Designing a nanobody against a DUF2513 domain-containing protein

A proline sits in a loop of this DUF2513 domain-containing protein, offering a small, rigid, nonpolar surface just beyond a lysine and an aspartate. That loop and parts of the neighboring helices formed the site for a nanobody binder.

Target sequence: MKRNWDLIRLILIAVEENEDHNKTITDKDIPGHDPALVAYQMRLLKEAGLVDAHCVAFTSEPGECFVFSLTWEGHEFLDQIRSKTLWNKTVGVIQEKGLDLSFSTIKAAAAAVAKSLINF

Starting nanobody: EVQLVESGGGLVQAGDSLRLSCTASGRDPRLYSYAWFRQAPGKEREFVSVILAKAGLFDYADSVRGRFSISADSAKNTVYLQMNSLKPEDTAVYYCAVREGGSGIGYSDEKGYKHWGQGTQVTVSS

Predicted structure:
Amino acid sequence: MKRNWDLIRLILIAVEENEDHNKTITDKDIPGHDPALVAYQMRLLKEAGLVDAHCVAFTSEPGECFVFSLTWEGHEFLDQIRSKTLWNKTVGVIQEKGLDLSFSTIKAAAAAVAKSLINF
Amino acid sequence: EVQLVESGGGLVQAGDSLRLSCTASGRDPRLYSYAWFRQAPGKEREFVSVILAKAGLFDYADSVRGRFSISADSAKNTVYLQMNSLKPEDTAVYYCAVREGGSGIGYSDEKGYKHWGQGTQVTVSS
């Protein structure tokens, strides 16, 4: 399995929507996506310090991740990419420059896109 | 307490369209996503579609994919199921349900849903 930035964005949105309830979001709570792939992204988000989560290892059943909240860094990152319009432009800028999507390239491109929209 | 009321069912011909509505009243902050299930005579209730509107996430059972479309109007607390190209095998009572997040139960499993409407009958004649 590999890092999926579109799915990462959707997971962060879903976690933010649920924080007011003091409840968790699991890998089974993201409609239209394979729970195994979702759990993989959630594990990576925890490793990156973007969410507070607990993930169990695979045994005789699919692994599960329980995400409790966004971290401060998770909120900051989502704020840059929450808008679908800004997200699509951000990805477009990175791809036009022949760069790979990464945490650093997304942050840099999203900041540049946001600055271009504020100027008037 | 959350209450769900379905409407828009009826008798139609194969190939016709119908639009079902599910209006929620009351509020429970633990509610996460809305789904449609259906139960044909003599069969178990089966998943049809689910939506998490703010995240732009939705899914469909394979039997309805491409024919049915789920949407929401949060201002009206209403979820819709647009059913196109209806077939006799779509004949069922259609139920709206809401699901809590974090249960560990998948969104296609009816056991994960706490609140249910009373259902609306859809009958598709050949």

All structures and outcomes here came from prediction, and none was measured at the bench. Residues are numbered sequentially along each chain, not by an antibody scheme. Each round made one or two swaps in the parent, the best design up to that point, and was judged against it.

At the start, the binder's V50, L57 and D59 in CDR2 and Y107 in CDR3 gathered around that proline, target P31. Binder R99 formed a salt bridge with target D29.

1. P29N+Y107L was predicted to diminish binding sharply. Binder P29, in CDR1, had only grazed target H21, whereas Y107 had rested on target P31 and hydrogen-bonded to the backbone of G32. Leucine has neither the flat ring nor the hydroxyl, and losing a proline may also have loosened CDR1. The variant could not be placed reliably, and either swap may have been responsible.

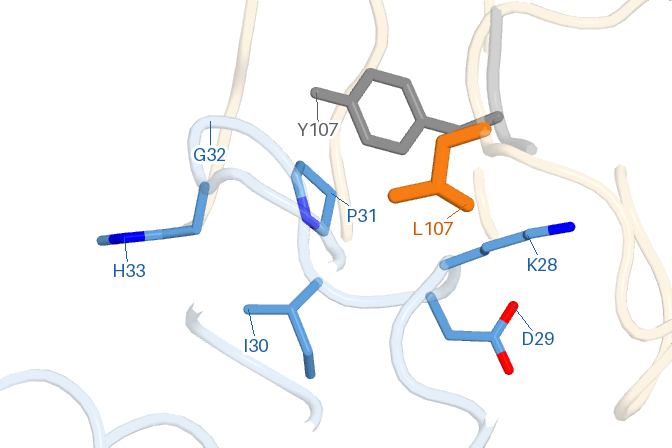
Y107L, laid onto the parent's pose near target P31 and G32, with the old side chain gray, the new one orange and target residues blue. The close-ups each come from a single predicted structure, whose polar contacts are dashed; a bond that most other predictions lack is treated as absent in the text.

2. With G106Y, predicted affinity increased. The CDR3 glycine had merely brushed target K28, but the tyrosine lay against both K28 and P35. A broad ring suits a lysine's aliphatic stem and a proline's face, and that packing apparently outweighed the loss of a backbone hydrogen bond from binder G104 to K28. This design became the parent.

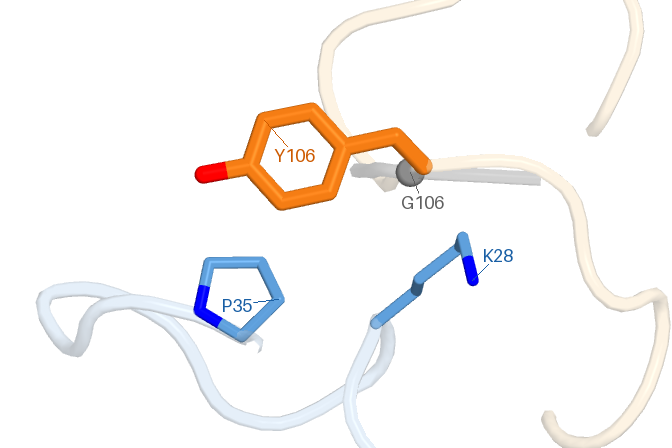
G106Y with target K28 and P35.

3. R99Q was computed to be strongly unfavorable. The CDR3 arginine had paired with target D29, and the glutamine variant had no dependable pose. Glutamine can donate hydrogen bonds but is shorter and uncharged, so the loss of the salt bridge was the likely cause.

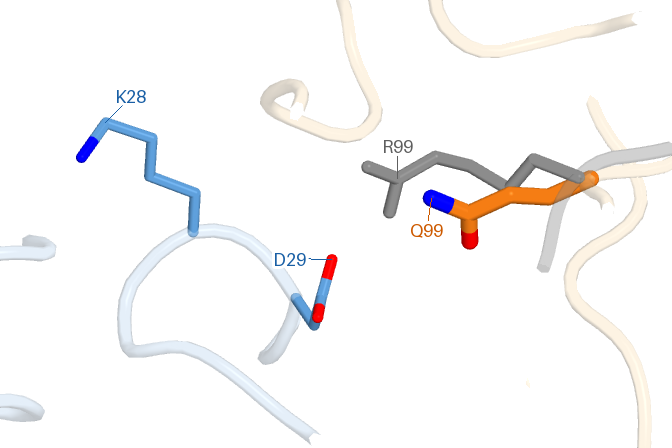
R99Q, laid onto the parent's pose beside target K28 and D29.

4. G101P+G102S was predicted to be highly deleterious. Binder G101 had lightly touched target T24 and D29, while the backbone of G102 had hydrogen-bonded to the backbone of T24 and to D29. No clear binding mode emerged afterward. Proline restricts the backbone and serine adds bulk, so either might have distorted this close-fitting stretch of CDR3.

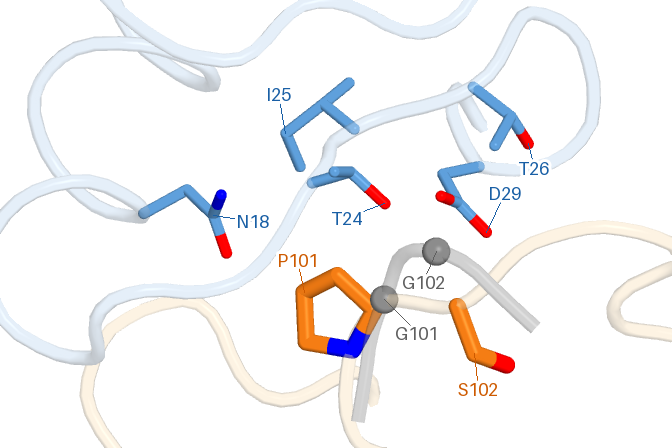
G101P+G102S near target T24, I25 and D29.

5. Predicted affinity fell steeply with Y106R. The binder's tyrosine had covered target K28 and P35, and with arginine the position of the nanobody became uncertain. The swap traded a ring for a flexible, positive side chain beside a lysine, so poorer packing and charge repulsion were both plausible.

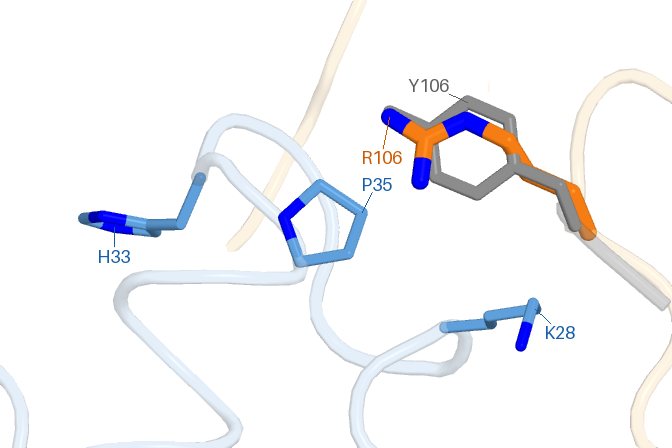
Y106R with target K28, H33 and P35.

6. F58M was predicted to be neutral. Both side chains at this CDR2 position only skimmed target P31 and G32, and neighboring binder L57 lost its contact with target I30 at no evident cost. The aromatic ring seemed dispensable, but the parent kept F58.

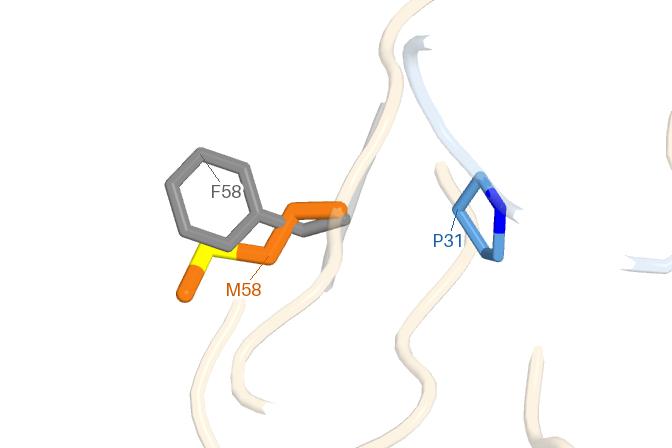
F58M beside target P31.

7. L52H+L57H was predicted to weaken binding greatly. In the parent, both CDR2 leucines leaned on target P31, and L57 also reached L10 and I30. The variant found no convincing placement. Polar histidines were probably a poor match for this greasy patch, though the two effects could not be separated.

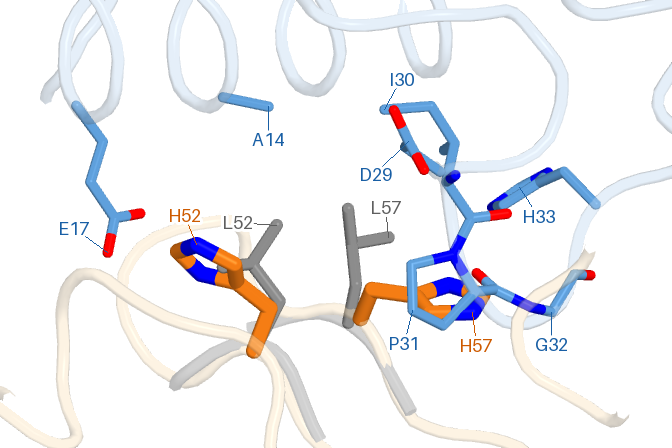
L52H+L57H, laid onto the parent's pose near target I30 and P31.

8. F58Y+Y107F was computed to be very unfavorable. One swap added a hydroxyl at binder position 58, on the fringe of target P31 and G32. The other kept the ring that had lain on P31 but removed the hydroxyl, the likely donor to the G32 backbone. The pose became unreliable. Since position 58 had tolerated methionine, suspicion fell on Y107F, although a poor fit for Y58 remained possible.

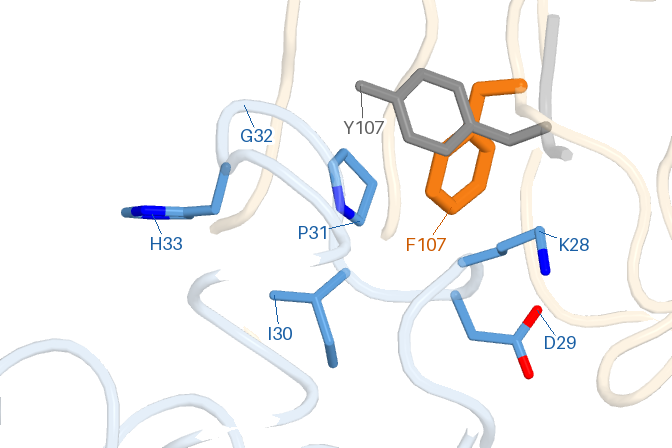
Y107F near target P31, G32 and H33.

9. R30Y left predicted affinity essentially unchanged. Neither arginine nor tyrosine at this CDR1 position made lasting contact with the target, which probably explains why so large a chemical change mattered so little. The swap was not kept.

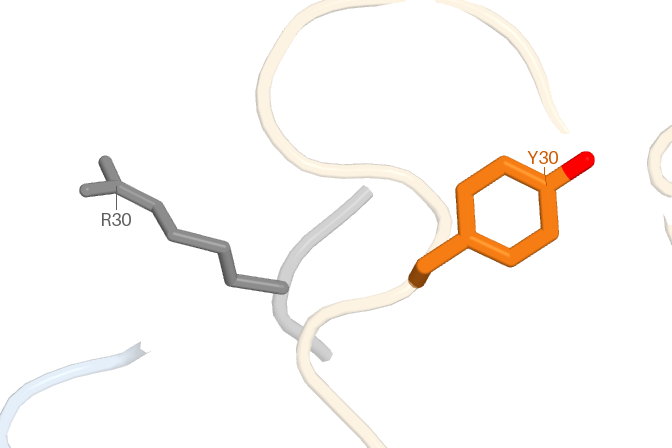
R30Y, with the parent laid onto the new pose and no target residue close enough to draw.

10. G101A+K114S was predicted to boost binding. Binder A101 extended the glycine's light contact with target T24 and D29 to K23 and I25, while position 114 had no persistent target contact before or after. In CDR1, binder R27 gained a salt bridge to target E19, and binder P29 a backbone hydrogen bond to target D20. Alanine may have steadied CDR3 without proline's constraints, but neither swap was tested alone. Both were carried forward.

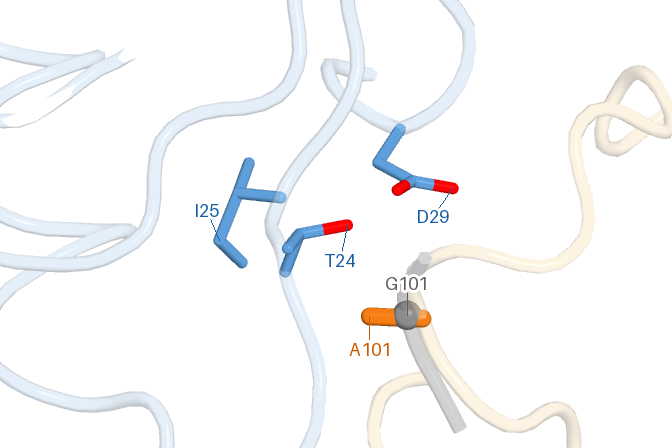
G101A with target T24, I25 and D29.

11. A55M+F58T was predicted to be beneficial. Binder A55 had by now been resting on target A14, and methionine spread across L10, I13 and A14, a nonpolar helix face well suited to its long, flexible side chain. Binder T58 skimmed target P31 and G32 as phenylalanine had. The CDR1 contacts with target E19 and D20 disappeared, suggesting that they were not essential. M55 offered the more visible explanation for the gain, though it was never isolated, and both swaps entered the parent.

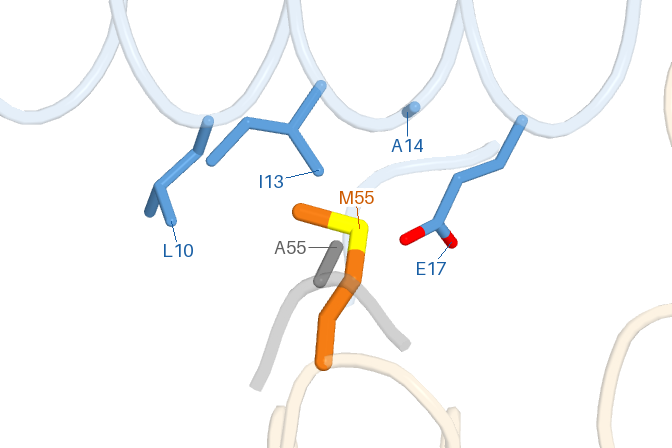
A55M with target L10, I13, A14 and E17.

12. Y32H was computed to make little difference. The CDR1 tyrosine had lain against target I25 and D29 and hydrogen-bonded to the D29 backbone. Histidine held no stable contact, while binder L31 picked up target N18. That may have compensated, but the contacts did not readily explain so mild a result. The parent retained Y32.

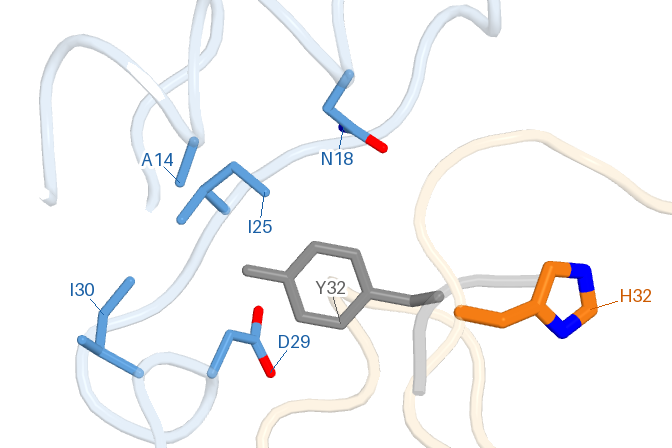
Y32H near target N18, I25 and D29.

13. T58S+Y107L brought a large decrease in predicted affinity, and no trustworthy pose. Serine removed only a methyl group from a binder residue at the edge of the interface, whereas leucine removed the ring on target P31 and the hydroxyl able to bond to G32. Every variant lacking Y107 had now fared badly, which pointed to the tyrosine, although each carried a second swap.

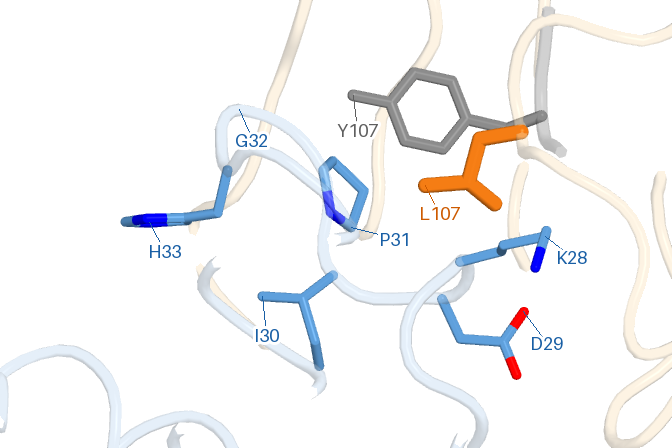
Y107L, laid onto the parent's pose near target P31 and G32.

14. L57G+Y106I was predicted to be severely deleterious. Binder L57 had bridged target L10 and P31, and Y106 had spanned K28 and P35. The variant's placement was uncertain. Glycine left no side chain for the first patch, and branched isoleucine may have fitted the second poorly. Size alone would not explain a penalty at 106, since the starting design had bound in the prediction with glycine there.

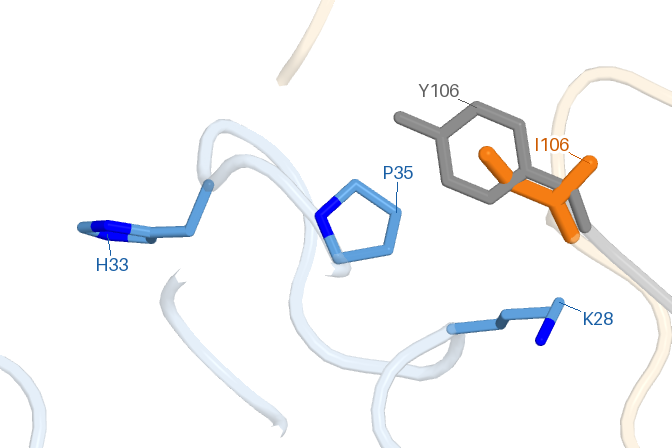
Y106I, laid onto the parent's pose near target K28, H33 and P35.

15. R99N was predicted to reduce binding drastically. Like glutamine, asparagine could not reproduce the binder's salt bridge to target D29, and again no well-defined complex emerged. The two results together suggested that a neutral amide could not replace arginine's charge and reach.

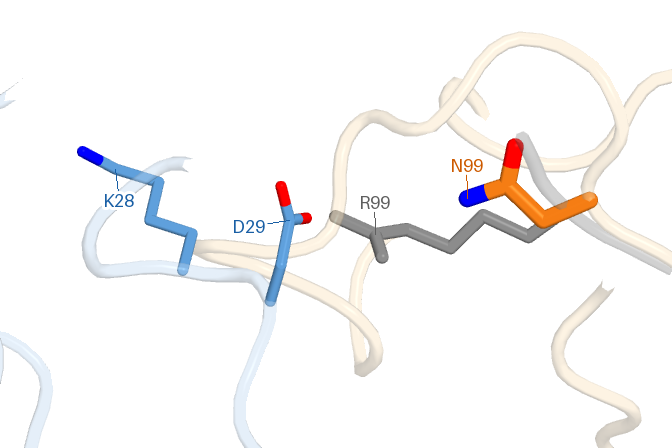
R99N, laid onto the parent's pose beside target K28 and D29.

The best design overall came from round 11 and carried A55M+F58T+G101A+G106Y+K114S. It was predicted to bind far better than the starting nanobody, with a confidently modelled interface.

Final nanobody: EVQLVESGGGLVQAGDSLRLSCTASGRDPRLYSYAWFRQAPGKEREFVSVILAKMGLTDYADSVRGRFSISADSAKNTVYLQMNSLKPEDTAVYYCAVREAGSGIYYSDEKGYSHWGQGTQVTVSS

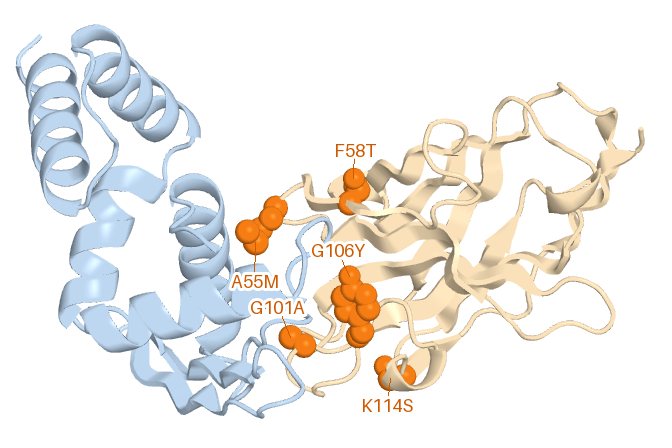
The final complex, with the target pale blue, the binder pale orange and side chains that differ from the start as orange spheres.

For this target, the predictions favored a long, positive side chain at binder position 99, facing target D29, and a tyrosine at 106 across target K28 and P35. These two had the support of single swaps. Paired swaps suggested keeping Y107 on target P31 and G32, the leucines at 52 and 57 around P31, and methionine at 55 against target L10, I13 and A14. They also favored small residues where CDR3 ran past target T24, with alanine at 101 and glycine at 102.

Binder positions 30, 32 and 58 each accepted a swap with little predicted effect. The changes to avoid were neutral amides at 99, arginine at 106 and, less certainly, polar or missing side chains in place of the CDR2 leucines, proline at 101 together with serine at 102, and any replacement of Y107.